# Nanobody variants against an SH3 domain-containing protein

Target, an SH3 domain-containing protein: MRLALNVRRFAVAAAAVTATAGLLPITATAAQAAPAGPVPASAHAAQRLDFRAPGIIIWSEPRKGSVRRGLGYPGQGFESDKVEKHAYYMCDNGLDTEWWYHGRNVGTGVTGWVPACNLTY

Starting nanobody (numbered sequentially along the chain): QVQLVESGGGLVQPGGSLRLSCAASGFTFSDYDNYWVRQAPGKGPEWLSHMNIKKGTTKYTDSVKGRFTISRDNAKNTLYLQMNSLKPDDTAVYYCVAWRSAPRLLEYWGQGTQVTVSS

This is the structural model for those sequences.
Amino acid sequence: MRLALNVRRFAVAAAAVTATAGLLPITATAAQAAPAGPVPASAHAAQRLDFRAPGIIIWSEPRKGSVRRGLGYPGQGFESDKVEKHAYYMCDNGLDTEWWYHGRNVGTGVTGWVPACNLTY
Amino acid sequence: QVQLVESGGGLVQPGGSLRLSCAASGFTFSDYDNYWVRQAPGKGPEWLSHMNIKKGTTKYTDSVKGRFTISRDNAKNTLYLQMNSLKPDDTAVYYCVAWRSAPRLLEYWGQGTQVTVSS
């Protein structure tokens, strides 16, 4: 199924992801909460997203050529807090979009903008 | 309930042609960006072609440009991939995908259909 493509899919090649975590630190890290819970449809349009490919740029502004705040890699997670229509962006895989997600790379803490075509879930 | 069902795969000789179909139910294909992805044995997925709903444009990766054509019949809620001049390297499982950027990122995949190009 999924490098990161495990939603509403039938018969996609994939491995089940299992996590074995030992302790319960009080940190609100959802990693110990297990990846089993889907995010409900919420008012903030928040999605637990991920980076579609290695080395995805997180931009300071929702346009190509703004400051590169950092990189994202599949498996790190991108927790979005808003989505807006902004500058056209063509992703390397041939997808394009005018929609940009603002959020945070969960693995690194870097915040910024990522075009929708560079994200998945 | 959302479903995408691919069909039209099979065994074909090099130089031959096939037309893949992807029938959608539970949603309207024309409200989504649509594309075809293939996965050959031992390789990662390759995003072949994309139909952008807002621009009405199509795009292809270099490996299939000029040989493959994506199209859609809105009345039948069906996406197509016309594949001409097939080569052994085109052997793969082919998936159709419906994708929407906003307000939530949504991505629906079919089960896939096998295409084998061999003598």

All structures and changes in binding described here were predicted by computation, and none was measured.

## CDR3 and CDR2

The first variant had threonine in place of the binder's Ser101 and aspartate in place of its Glu107, both in CDR3, and it ranked far lower than the starting design. Thr101 stayed against target Trp99 and reached Ala116, but lacked serine's hydrogen bond to Thr97. The shorter Asp107 lost a salt bridge to target Arg52 and a backbone hydrogen bond to Tyr121. Those losses were a plausible cause, though the swaps were not separated.

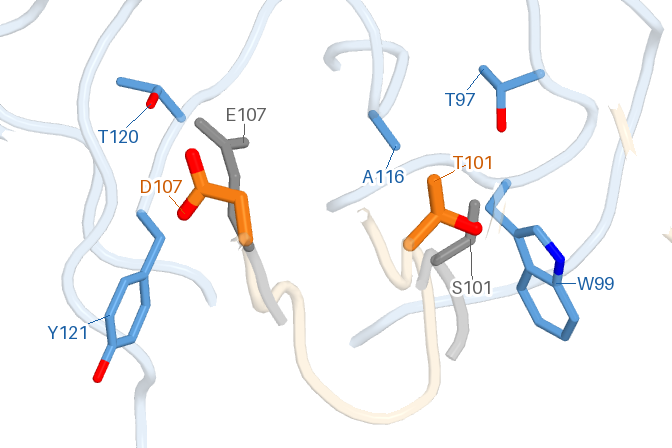
Threonine in place of Ser101 and aspartate in place of Glu107, with old side chains gray, new ones orange, and target residues including Thr97, Trp99 and Tyr121 blue. Here and below, any dashes link polar atoms that lie close in one sampled model; the text follows the consensus of the predictions, so the two can differ.

Alanine in place of Ser101, made alone, gave a predicted gain, and this variant replaced the starting design as the reference. Ala101 also gave up the hydrogen bond to target Thr97, while keeping the contact with target Trp99 and the backbone bond to target Tyr101. The hydroxyl was evidently dispensable, and a small nonpolar group may have better suited the neighbouring indole ring.

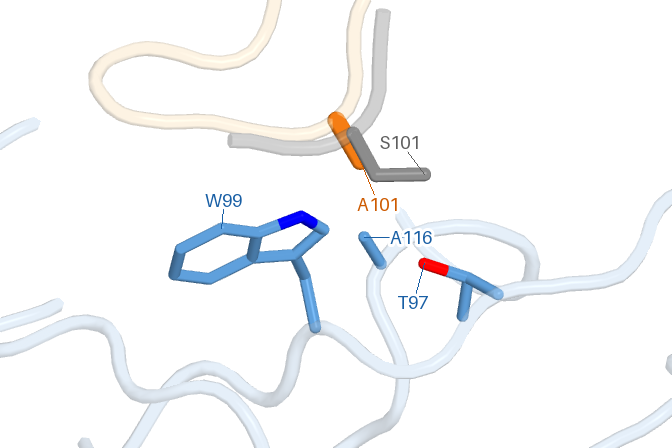
Alanine in place of Ser101, beside target Thr97, Trp99 and Ala116.

With leucine in place of Lys55 in CDR2 and isoleucine in place of Leu105 in CDR3, the ranking was essentially unchanged, and neither swap was kept. Neither residue at position 55 engaged the target consistently. Ile105 retained leucine's backbone bonds and its seat among target Tyr101, Ala116, Leu119 and Tyr121, adding Leu49. This largely hydrophobic pocket seemed to accept either isomer.

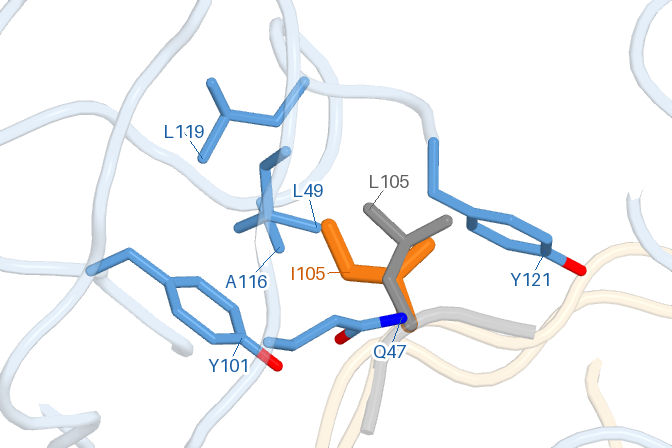
Isoleucine in place of Leu105, among target Leu49, Tyr101, Leu119 and Tyr121.

Tyrosine in place of Pro103 and histidine in place of Arg104 produced a large predicted loss. Tyr103, like the proline, only grazed the target, and His104 lost arginine's close contact with target Gln47. The loop's backbone hydrogen bonds rearranged, and binder Leu105 no longer rested against target Tyr101 and Ala116. Removing the rigid proline may have disturbed the shape of CDR3, though either swap could have contributed.

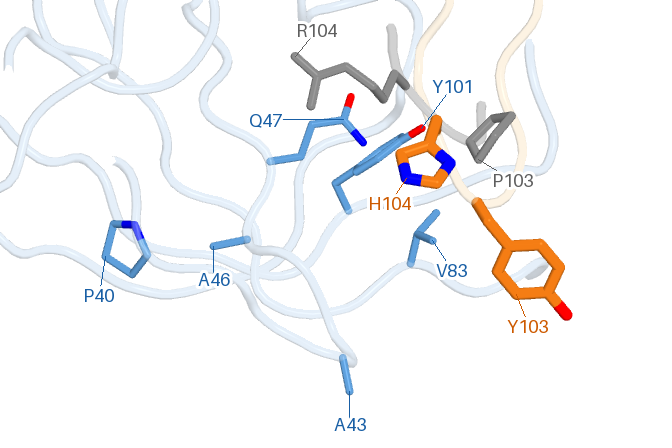
Tyrosine in place of Pro103 and histidine in place of Arg104, near target Gln47, Val83 and Tyr101.

A variant with isoleucine in place of Ala102 and leucine in place of Arg104 ranked lower. Ile102 kept the contact with target Trp99 and added Val83, while Leu104 lay against target Gln47 as arginine had. The contacts did not explain the decline.

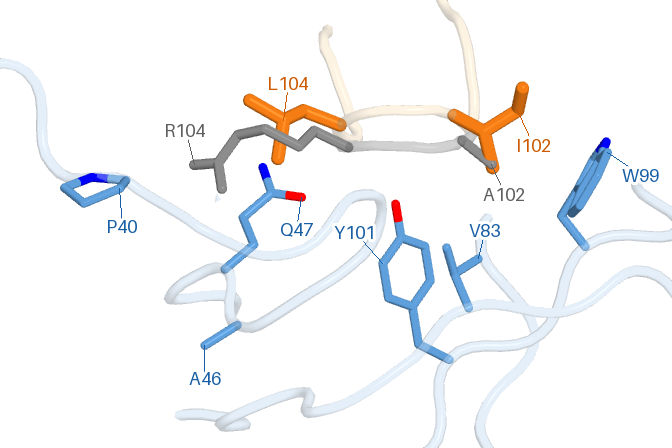
Isoleucine in place of Ala102 and leucine in place of Arg104, near target Gln47, Val83 and Trp99.

Glycine in place of Lys55, paired with isoleucine in place of Leu105, came out about level with the reference and was not retained. Position 55 again had no lasting partner, and Ile105 again added target Leu49 to its neighbours without a net benefit for the pair.

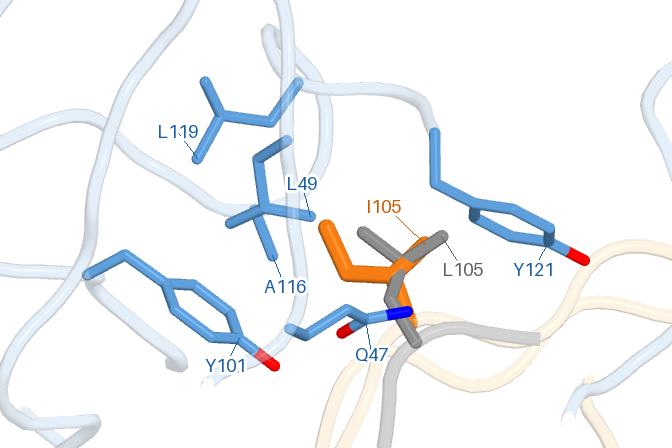
Isoleucine in place of Leu105, with target Gln47, Leu49, Tyr101 and Ala116.

With serine in place of Ala102 and tyrosine in place of Glu107, the modelled interaction got weaker. Ser102 touched target Val83 as well as Trp99. Tyr107 preserved the contacts with target Tyr121 and hydrogen-bonded to the backbone of Leu119, but its neutral ring could not replace the salt bridge to Arg52. The lost charge pair may have mattered, as may a polar serine beside nonpolar neighbours.

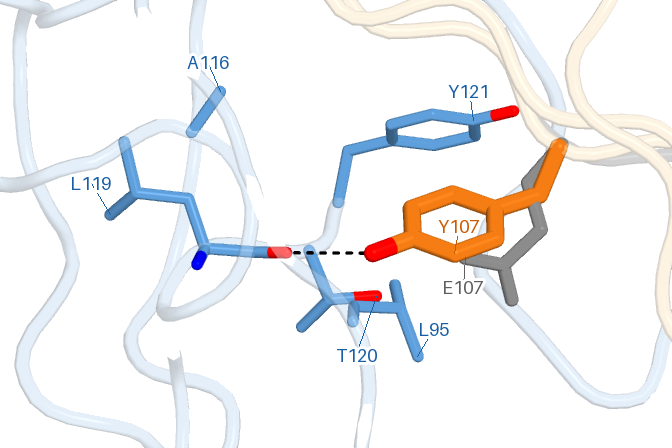
Tyrosine in place of Glu107, beside target Leu119, Thr120 and Tyr121.

## CDR1 and the surface around target Leu95

Phenylalanine in place of Tyr35 in CDR1, with glutamate in place of the binder's Trp99 in CDR3, ranked far lower. In the reference, Tyr35 had leaned on target Leu95, and the tryptophan had covered target Ala116 and Cys117. The variant could not be placed reliably, so its contacts were unknown. Trading a large ring for a charge on this nonpolar surface seemed the likelier problem, but neither swap was tested alone.

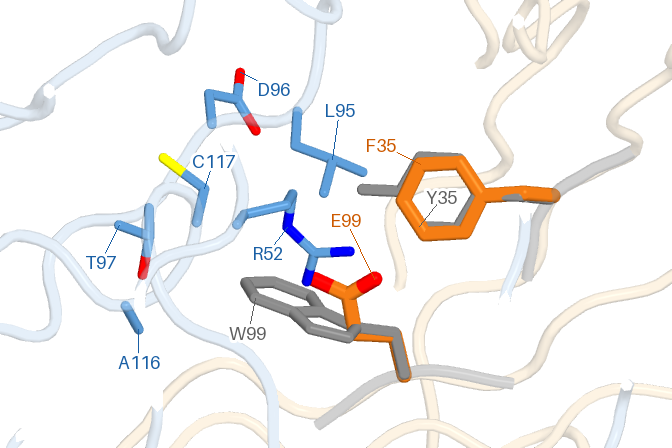
Phenylalanine in place of Tyr35 and glutamate in place of binder Trp99, overlaid on the earlier pose near target Leu95, Ala116 and Cys117.

Arginine in place of Tyr35 made no appreciable difference to the ranking, so the reference stood. Arg35 kept the contact with target Leu95 and added a hydrogen bond to the backbone of Asn93. As the binder resettled, its His50 met target Gly94 and Leu95 and its Asn52 bonded to target Asp96, while its framework Trp47 left Leu95.

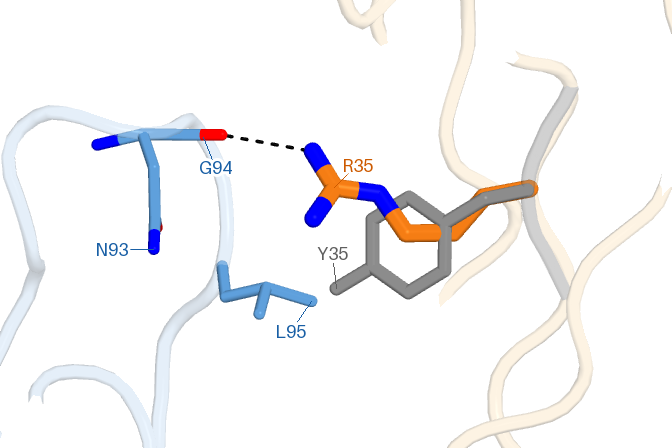
Arginine in place of Tyr35, beside target Asn93, Gly94 and Leu95.

With aspartate in place of both Tyr35 and Glu107, the modelled interface deteriorated sharply. Asp35 scarcely reached target Leu95. Asp107 kept the salt bridge to target Arg52 this time and hydrogen-bonded to Thr120, so that charge pair was not enough to sustain the ranking. A short acid at position 35 may have been a poor match for a target stretch bearing hydrophobic Leu95 and acidic Asp96, although its share of the loss was unresolved.

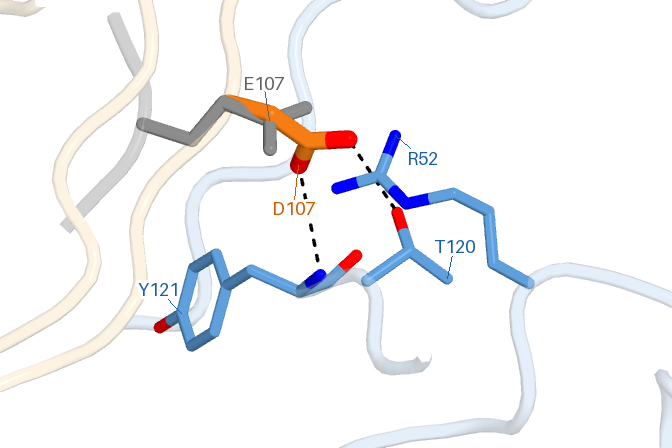
Aspartate in place of Glu107, with target Arg52, Thr120 and Tyr121.

Arginine in place of Tyr35 together with leucine in place of Lys55 ranked higher and became the reference. Arg35 again engaged target Asn93 and Leu95, and Leu55 now lay against target Tyr88, where lysine had found no stable partner. Binder Trp47 moved from target Leu95 to Asn93 and Gly94. The gain came despite binder Asp33 approaching the like charge of target Asp96. Each swap had appeared earlier in a variant that ranked level, which suggested that leucine helped once arginine had repositioned the binder.

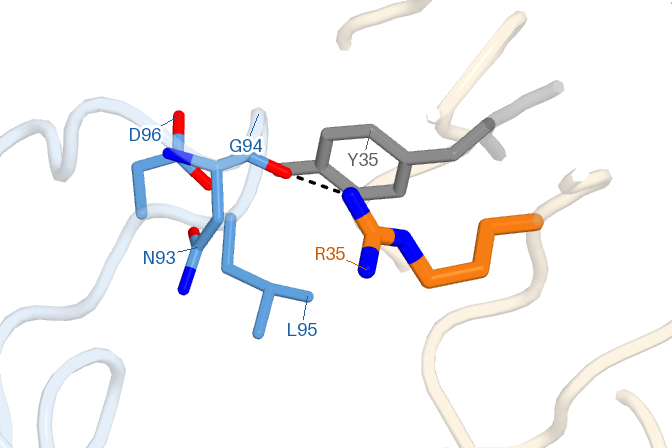
Arginine in place of Tyr35, alongside target Asn93, Gly94, Leu95 and Asp96.

Leucine in place of Phe29 left the ranking about where it was and was not adopted. This CDR1 position made no persistent contact with the target before or after, consistent with the neutral result.

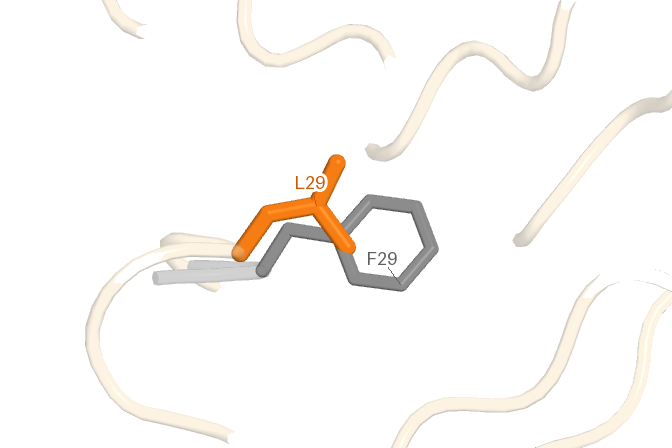
Leucine in place of Phe29, with no target residue near enough to draw.

Tyrosine back in place of Arg35, with leucine in place of Ile53 in CDR2, brought a predicted loss. Tyr35 still touched target Leu95 but lacked the bond to Asn93. Binder Trp47 slid back from target Gly94 to Leu95, and binder His50 lost its contact with Leu95. Position 53 had no regular target contact in either form, so losing arginine was the likelier cause, though an effect within the binder could not be excluded.

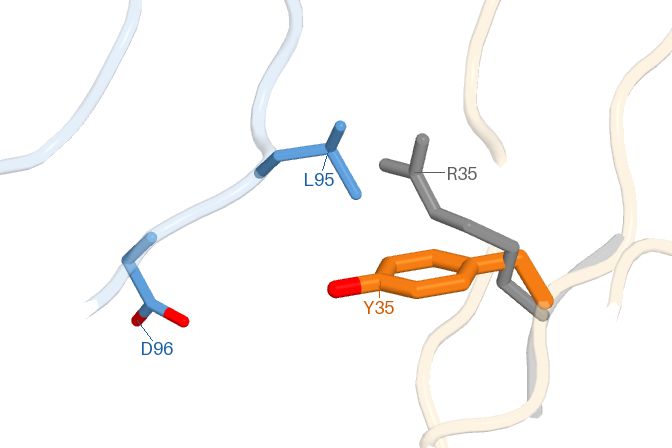
Tyrosine in place of Arg35, near target Leu95 and Asp96.

## CDR3 and the pocket beside target Tyr101

Lysine in place of Ala102 and glutamine in place of Leu105 made the modelled interaction much weaker. Ala102 had rested on target Trp99, and Leu105 had occupied the pocket lined by target Tyr101, Ala116, Leu119 and Tyr121. No dependable arrangement emerged for the variant. Both swaps brought polar groups to nonpolar sites, where shedding water would probably have been costly.

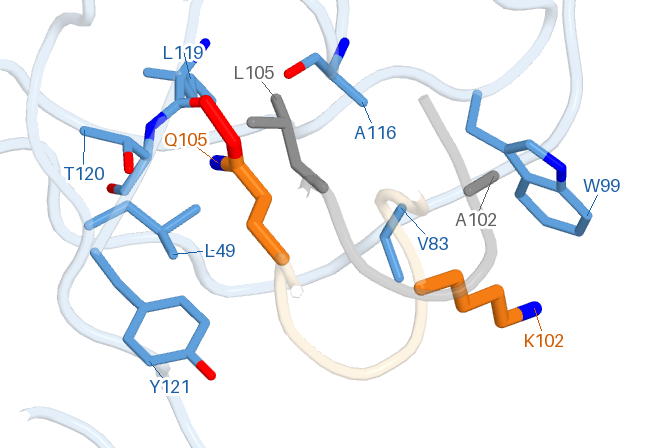
Lysine in place of Ala102 and glutamine in place of Leu105, with target Val83, Trp99, Leu119 and Tyr121.

Arginine in place of Pro103, on its own, ranked far lower. Proline had only brushed target Val83 and Tyr101, yet the variant had no trustworthy placement. Together with the earlier tyrosine variant, this suggested that proline held the loop in shape, or that the site had little room for a large side chain.

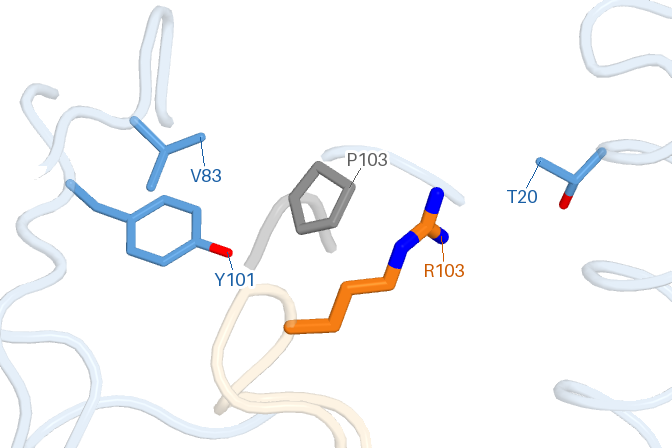
Arginine in place of Pro103, overlaid on the earlier pose near target Val83 and Tyr101.

With isoleucine in place of Leu105 and glutamate in place of Leu106, the modelled interface improved, and both swaps were kept. Ile105 held the existing pocket contacts and added target Leu49 and a backbone bond to target Gln47, which the reference lacked. Glu106, like leucine, only skimmed target Tyr121. Earlier variants containing Ile105 had ranked level, so the gain could not be assigned to isoleucine alone.

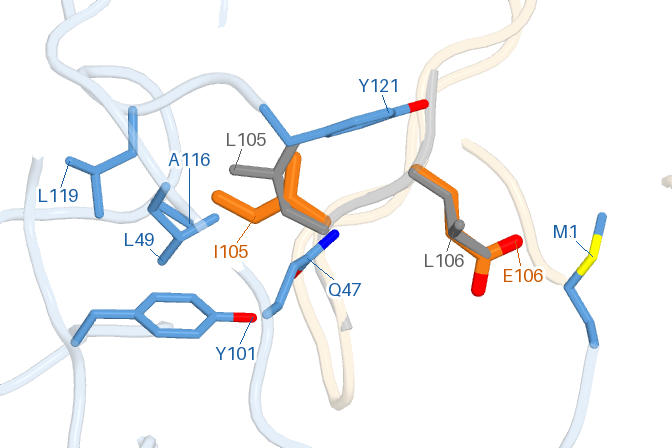
Isoleucine in place of Leu105 and glutamate in place of Leu106, with target Gln47, Leu49, Tyr101 and Tyr121.

## The whole interface

The best design overall carried Arg35, Leu55, Ala101, Ile105 and Glu106. It ranked far higher than the starting nanobody, and its interface was predicted with confidence.

Final sequence: QVQLVESGGGLVQPGGSLRLSCAASGFTFSDYDNRWVRQAPGKGPEWLSHMNIKLGTTKYTDSVKGRFTISRDNAKNTLYLQMNSLKPDDTAVYYCVAWRAAPRIEEYWGQGTQVTVSS

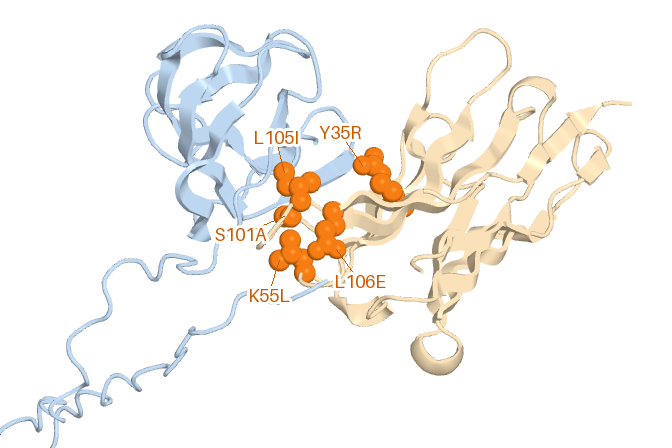
The final complex, with the target pale blue, the binder pale orange and side chains that differ from the start as orange spheres.

In CDR3, the predictions favored leucine or isoleucine at binder position 105, seated in the target's hydrophobic pocket, with backbone hydrogen bonds from the loop to target Tyr101 and Gln47. They also favored small alanines at 101 and 102 against target Trp99, and proline at 103. The best design retained binder Trp99 over target Leu95, Ala116 and Cys117, Arg104 against target Gln47, and Glu107 paired with target Arg52, though these three were only ever changed alongside other swaps. Outside CDR3, the preferred combination was arginine at 35, reaching the backbone of target Asn93, with leucine at 55 against target Tyr88.

The predictions disfavored variants that put charged or polar side chains at binder positions 99, 102 or 105, replaced Pro103, or placed aspartate at 35 or 107. Extra contacts alone did not reliably bring a predicted gain, and a residue that hardly met the target was not always safe to replace.